# Substitutions in a minibinder against a ToxN/AbiQ family toxin

The target is a ToxN/AbiQ family toxin, the protein component of a bacterial type III toxin-antitoxin system.

Target sequence: MSKFRFYHINEHYVSYLHSVDNKVQFNKGQRRPYLGVVLSINTLDYFVPLESPKANHANIKSGGPVLKLDGGKLGIMGFNNMIPVIPSCLIPFDIQQEVDEKYKNLLLNQLDFCNKNREIILHRAETTYQKVKSGKVPLYKKVCCNFEKLERKCQKYDPDYFKKKKIKASIPNPNDSKDSC

The 70-residue starting binder: LPGGISREEFKRRSDVWAEEKSKELAEALKEEVEASGEKFTAEDYDEYATILKFMLFDQGDQFLERVARQ

In silico complex, binder last:
């Protein structure tokens, strides 16, 4: 089986997905690391954003769409924010090029943990996806991306989308996102 | 930052708010589940409150990130 890898994701693509569903996290100027492939479904691959350790993680336990890495010592992954990514928007993440040694070591340890816990991670991604798809679990509906909506919209992604529209029009038109709020 | 508070103080206040708000949201979701005829256990409540808290902590972080890019 292939190992997990870290990726960056094209900033414009993530912004496009965020315009579709505000549960999609900001990409930190293309600096956010993502783990993948955690799920392959409907010919699309999914990638999960990572977070570095924070003090407030002590008040969070692993459960549902949330997985603490090494008890939180290596941060958290939120499968609620996982996204489908078309291949042209994946950017190889060369951990060796990271100049901050402390951050580089965190990333290496996170990746090692993920690869040693592959079955748990794959199961968590699958379970999260299915609970959202079912529409029957209010927690998941509240906290997760609308995966099937993102799948439909990512197939329509145009790399020139924001070039064709003014900068102010990068925010979705309310009529284009007719969802009950 | 609005009100002249530091980024650290904002995050601290945001996290305190998130602790309280997550319980409120979990109670609202409990009512929705029970209205649909499903059972809602104490374990379900703990899971819901915890995951909602994670989401709210992240919203505070995203706000600070957005402001920093101003």
């Amino acid at each position: 089986m292939s190992k997990f890898r870290f990726y960056h994701i094209n900033e414009h693509y993530v912004s496009y997905l965020h315009s579709v569903d505000n549960k999609v996290q900001f990409n930190k100027g293309q600096r956010r690391p993502y783990l993948g492939v955690v799920l392959s479904i409907n010919t699309l691959d999914y990638f999960v954003p990572l977070e570095s350790p924070k003090a407030n993680h002590a008040n969070i336990k692993s459960g549902g769409p949330v997985l603490k890495l090494d008890g939180g010592k290596l941060g958290i992954m939120g499968f609620n924010n996982m996204i489908p990514v078309i291949p042209s928007c994946l950017i190889p993440f060369d951990i060796q090029q990271e100049v901050d040694e402390k951050y580089k070591n965190l990333l290496l340890n996170q990746l090692d943990f993920c690869n040693k816990n592959r079955e748990i991670i794959l199961h968590r991604a699958e379970t999260t996806y299915q609970k959202v798809k079912s529409g029957k679990v209010p927690l998941y509906k509240k906290v997760c991306c609308n995966f099937e909506k993102l799948e439909r919209k990512c197939q329509k992604y145009d790399p020139d989308y924001f070039k064709k529209k003014k900068i102010k029009a990068s925010i979705p038109n309310p009529n284009d996102s007719k969802d009950s709020c | 930052l609005p009100g002249g508070i530091s980024r650290e103080e904002f995050k601290r206040r945001s996290d305190v708010w998130a602790e309280e708000k997550s319980k409120e949201l979990a109670e609202a979701l409990k009512e929705e589940v029970e209205a649909s005829g499903e059972k809602f256990t104490a374990e379900d409540y703990d899971e819901y409150a915890t995951i909602l808290k994670f989401m709210l902590f992240d919203q505070g972080d995203q706000f600070l990130e957005r402001v920093a890019r101003q």

The target site includes a helical patch around P138, L139 and V143, strand residues E51, V66 and I76, a stretch of helix and loop from K54 to P65, and loops carrying F26, K28, N80 and N81. The binder meets it mainly through helix 2, supported by helix 1.

All structures and binding effects here are computed predictions, not experimental measurements. Each trial is compared with the baseline, the best design up to that point.

## Trial 1: I51T

What happens when I51, in binder helix 2, becomes threonine?

Result: Predicted binding is much stronger, and I51T enters the baseline. Threonine keeps isoleucine's contacts with target P65, L139 and V143 but gives up V66. Nearby, binder E47 gains packing against target G64 and L139 and a hydrogen bond to Y140. A smaller, more polar side chain may let this part of the helix settle more comfortably.

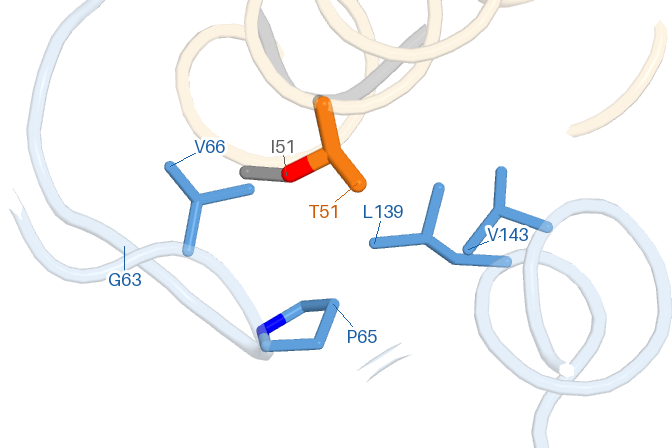
I51T near target P65, V66, L139 and V143, with the old side chain gray, the new one orange and target residues blue. In every panel, a dashed line is a polar contact in that particular model; the text follows the consensus of the predictions, so the two can differ.

## Trial 2: R66E

How does reversing a charge near the end of helix 2 with R66E affect the design?

Result: The substitution is expected to reduce affinity and is dropped. Arginine rests against target F26, whereas the shorter glutamate finds no lasting partner. Farther away, contacts with target L139 pass from binder T51 and L52 to L29 and D44, so the cost may not be purely local.

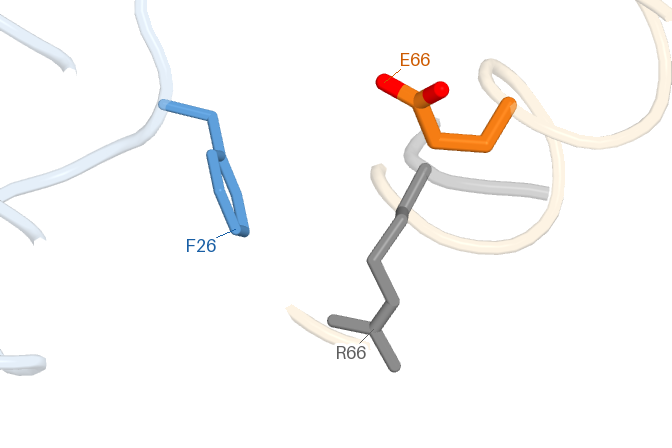
R66E beside target F26.

## Trial 3: Y48F

What does removing a hydroxyl from helix 2 with Y48F do?

Result: It is strongly disfavored by the calculation, and Y48 stays. Tyrosine touches target L139, while phenylalanine also reaches K142 and V143. However, binder L29 and E32 lose target P138, and binder E19 loses its hydrogen bond to target N59. The more hydrophobic ring may gain its packing at the expense of helix 1.

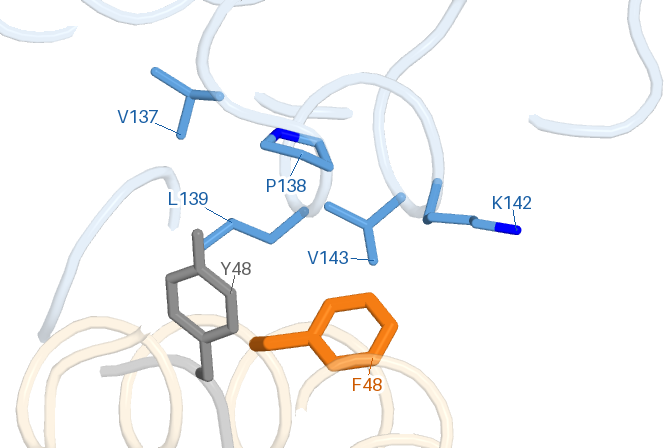
Y48F with target P138, L139, K142 and V143.

## Trial 4: D15A, K53L and D58Q

What follows from removing three charges, with D15A in helix 1 and K53L and D58Q in helix 2?

Result: The modelled interface improves, and all three join the baseline. Binder D58 hydrogen-bonds to target Q25 but sits near the like charge of target E51. Neutral Q58 instead hydrogen-bonds to target E51, N80 and N81. Meanwhile, A15 loses the bond to target N56, and L53 touches target N59 without lysine's bond to its backbone. Relief of repulsion plausibly outweighs these losses, though the trial isolates no substitution.

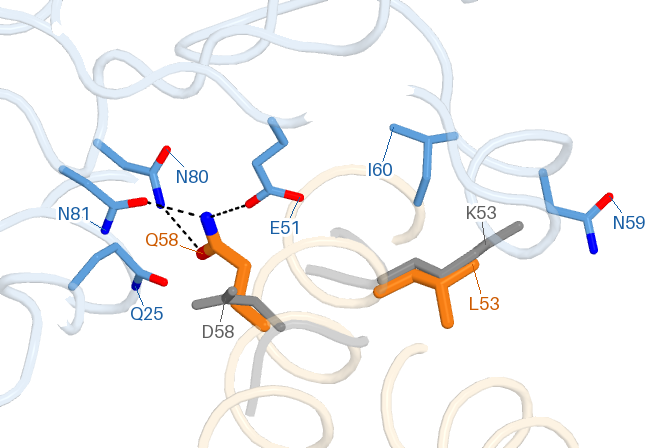
D58Q and K53L among target Q25, E51, N59, N80 and N81.

## Trial 5: R66E

How does R66E fare on this updated baseline?

Result: Here it is predicted to be harmless, with no clear benefit, so R66 stays. This time glutamate keeps the contact with target F26. That may explain the difference from trial 2, and suggests the charge itself is not decisive.

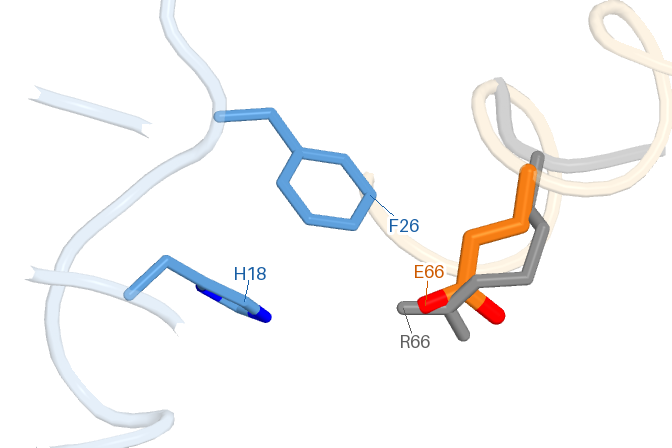
R66E near target H18 and F26.

## Trial 6: Y48F, T51V and M55W

What if helix 2 loses two hydroxyls and gains a large ring through Y48F, T51V and M55W?

Result: Predicted binding is much weaker, and the baseline holds. F48 and V51 keep their predecessors' partners, while W55 adds target K142 to methionine's contact with V143. The binder shifts, and its L29 leaves target P138 and K142. Tryptophan's bulk could contribute, but Y48F is already costly alone in trial 3.

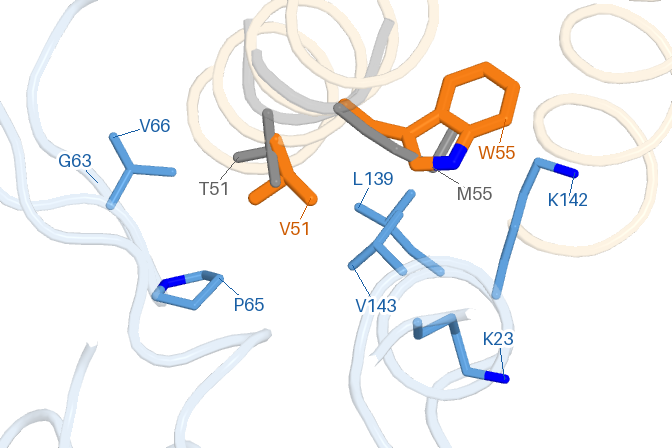
T51V and M55W with target P65, L139, K142 and V143.

## Trial 7: T50E, T51M and L53Y

How does helix 2 respond to three larger side chains, T50E, T51M and L53Y?

Result: The set is predicted to be very harmful and is discarded. In the baseline, T50 hydrogen-bonds to the target backbone at N59 and K61, T51 meets target P65, L139 and V143, and L53 touches target N59. The variant cannot be placed reliably, so crowding at position 51 is only a guess.

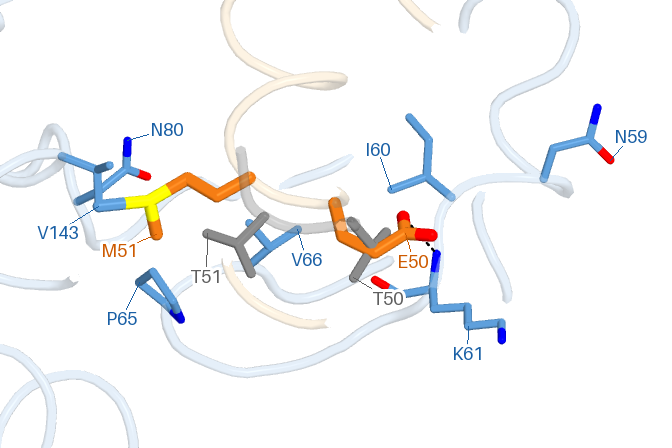
T51M and T50E with target N59, K61, P65 and V143.

## Trial 8: T51L, M55F and R66E

What comes of combining T51L, M55F and R66E along helix 2?

Result: The modelled interface deteriorates sharply, and none is kept. L51 adds target Y140 to threonine's partners, while F55 and E66 retain target V143 and F26, respectively. Yet binder E47 loses its bond to the target G64 backbone, and binder L29 and E32 leave target P138. Extra bulk in the middle may disturb the surrounding contacts.

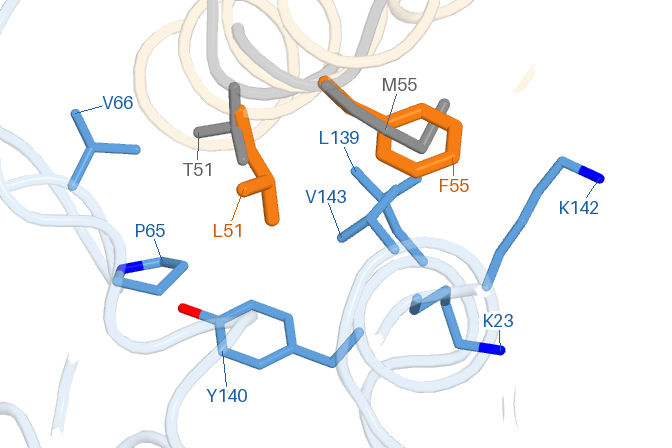
T51L and M55F near target P65, L139, Y140 and V143.

## Trial 9: Y48F

What does Y48F do alone on the current baseline?

Result: It is again expected to reduce affinity greatly, so tyrosine remains. Phenylalanine keeps target L139 and adds V143, but the binder moves and its L29, E32 and V33 all lose target P138. The hydroxyl appears to matter for positioning, although no hydrogen bond from it to the target explains why.

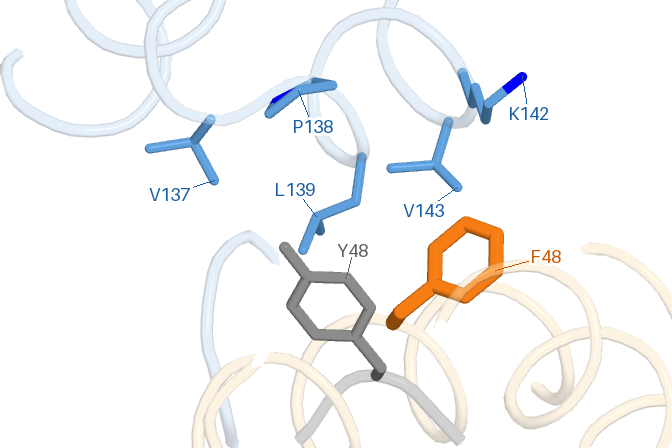
Y48F beside target P138, L139 and V143.

## Trial 10: L25E, Y48F and L52F

How does L25E in helix 1 combine with Y48F and L52F in helix 2?

Result: The calculation strongly disfavors the trio, leaving the baseline unchanged. Position 25 loses a glancing contact with target K142, F48 spreads onto target K142 and V143, and position 52 trades target L139 for V143. Binder E47 also loses its bond to target G64. With Y48F present, the other two cannot be judged separately.

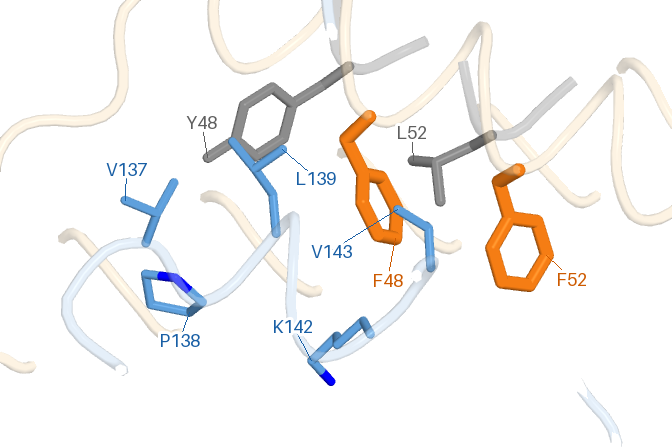
Y48F and L52F with target L139, K142 and V143.

## Trial 11: E65L

What happens when E65L swaps an acid for a hydrophobic side chain late in helix 2?

Result: Predicted binding is about the same, and E65 stays. Leucine gives up the salt bridge to target K28 but still lies against F26 and K28, and also reaches target D176. The added packing may offset the lost charge pair.

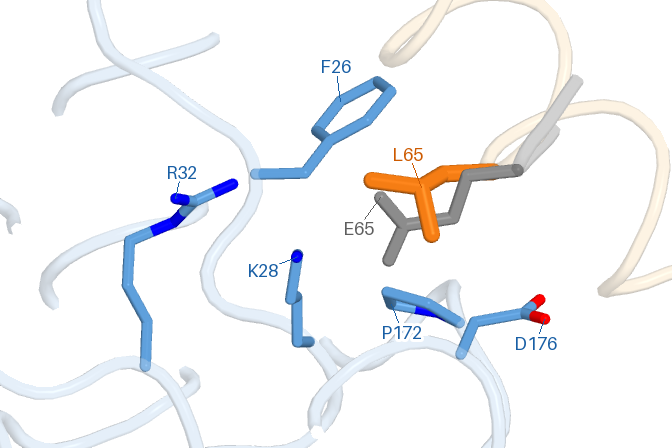
E65L near target F26, K28 and D176.

## Trial 12: Y48F, T51V and F57H

Where do Y48F, T51V and F57H, all in helix 2, take the design?

Result: Together they are predicted to be very harmful and are set aside. F48 adds target V143, V51 trades target L139 for V66 and N80, and H57 keeps target N56 and I60 while adding a hydrogen bond to the N56 backbone. However, the binder shifts, and its L29 and E32 lose target P138, much as with Y48F alone.

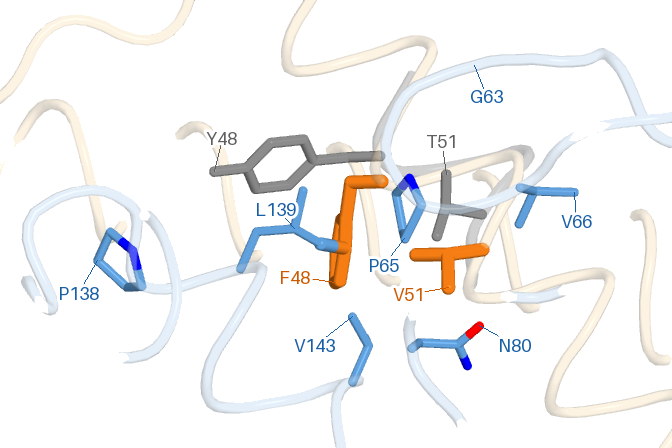
T51V and Y48F among target P65, V66, N80, L139 and V143.

## Trial 13: L52A

What is the effect of trimming a helix 2 leucine with L52A?

Result: Predicted binding is far weaker, so L52 is retained. Alanine no longer reaches target L139. The binder repositions, its T51 also loses L139, and its E47 loses the bond to target G64. Leucine seems to brace the helix against this hydrophobic patch.

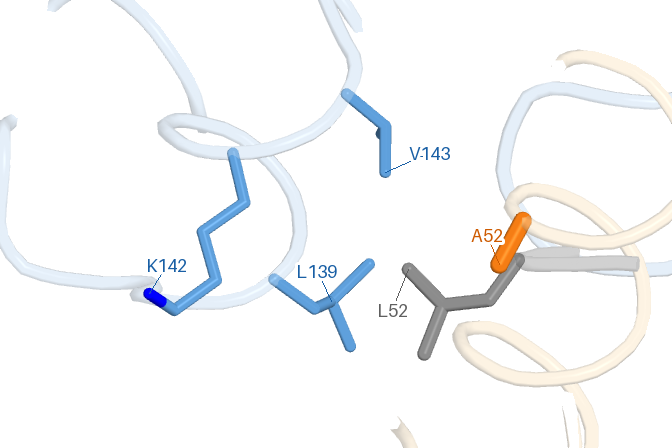
L52A with target L139, K142 and V143.

## Trial 14: Y48M

What if Y48M replaces the aromatic ring with a flexible chain?

Result: This is heavily disfavored by the calculation and is not adopted. Tyrosine rests on target L139, but the methionine variant yields no trustworthy bound arrangement to compare. Together with Y48F, this suggests that hydrophobicity alone is insufficient here.

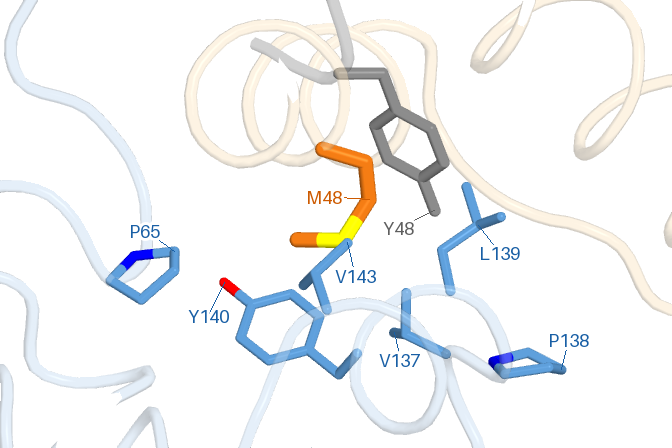
Y48M near target P138, L139, Y140 and V143.

## Trial 15: Y48W, L52Y and Q62H

How do three new rings in helix 2, Y48W, L52Y and Q62H, perform?

Result: The modelled interface deteriorates markedly, and the baseline stands. W48 and Y52 still meet target L139, but the binder is displaced and its L29 leaves target P138 and K142. H62 touches target F26 without glutamine's hydrogen bond to the backbone. Added bulk, the missing bond or both could be responsible.

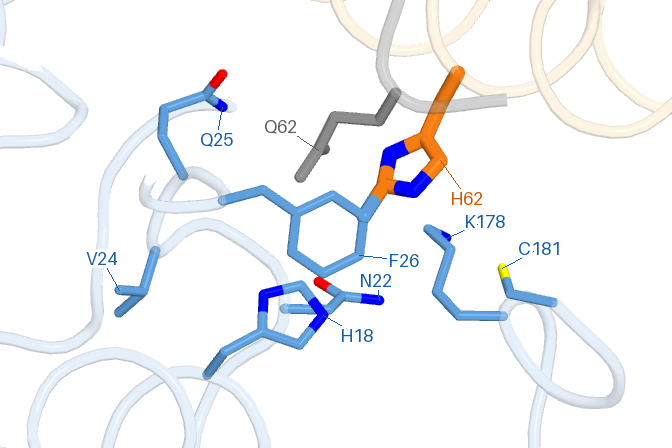
Q62H beside target V24, Q25 and F26.

## Trial 16: T51L

What does T51L do on its own?

Result: It is expected to reduce affinity substantially, so T51 stays. Threonine fits against target P65, L139 and V143, whereas with leucine the binder's placement is too uncertain to read contacts. Since isoleucine also ranks well below threonine, space here is probably limited.

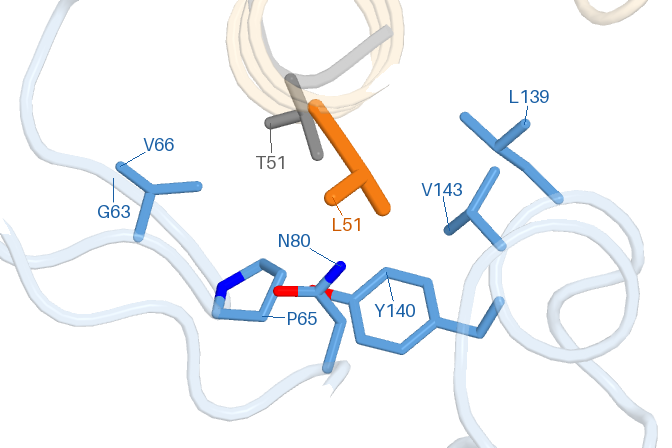
T51L among target P65, V66, L139 and V143.

## Trial 17: A15D, T50Y and L53K

What happens when T50Y in helix 2 accompanies A15D and L53K, which restore two starting residues?

Result: The combination is expected to enhance affinity and becomes the baseline. D15 regains its hydrogen bond to target N56, and K53 bonds to the target N59 backbone and touches I60. Y50 exchanges threonine's backbone hydrogen bonds for broader packing across target N59, I60 and K61. These gains apparently outweigh the loss of binder E19's bond to target N59 and binder F54's contact with target G78, but no single substitution can take the credit.

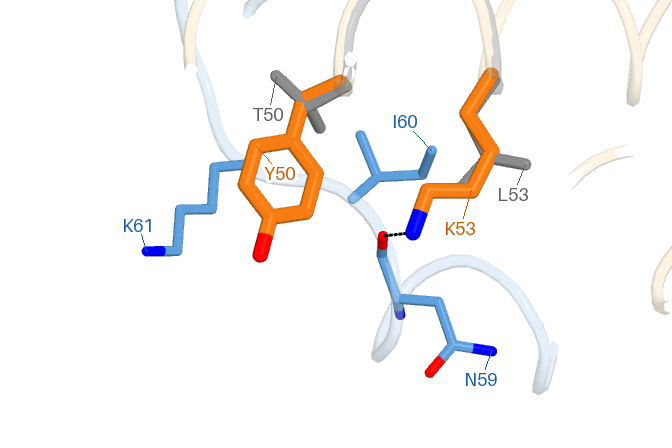
T50Y and L53K with target N59, I60 and K61.

## What the target wants from a binder

The best design overall comes from trial 17: LPGGISREEFKRRSDVWAEEKSKELAEALKEEVEASGEKFTAEDYDEYAYTLKFMLFQQGDQFLERVARQ

It differs from the start by T50Y, I51T and D58Q. Its predicted binding is much stronger, and its interface is modelled with confidence.

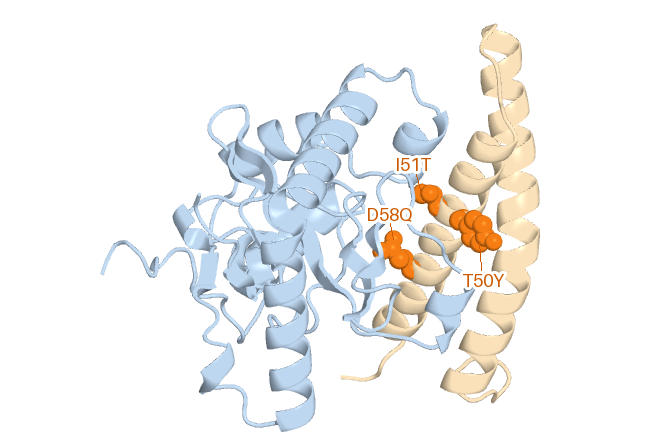
The final complex, with the target pale blue, the binder pale orange and side chains that differ from the start as orange spheres.

Around target L139 and V143, the predictions favor a precise fit: tyrosine at binder position 48, a small threonine at 51 and leucine at 52. They disfavor phenylalanine or methionine at 48, isoleucine or leucine at 51, and alanine at 52. Valine at 51 and rings at 55 appear only in poorly ranked combinations, so their own effects remain unknown.

Near the acidic target E51, the favored designs carry a neutral hydrogen-bonding glutamine at binder position 58. Along target N56 to K61, the best pairs an aromatic binder Y50 with hydrogen bonds from D15 and K53. Both preferences rest on grouped substitutions. Binder position 65 tolerates leucine, while tolerance of glutamate at 66 depends on the background.

Above all, the predictions favor preserving how the binder sits, with helix 1 against target P138 and binder E47 bonded to the target G64 backbone. Substitutions that add local contacts while disturbing these supports are the ones to avoid.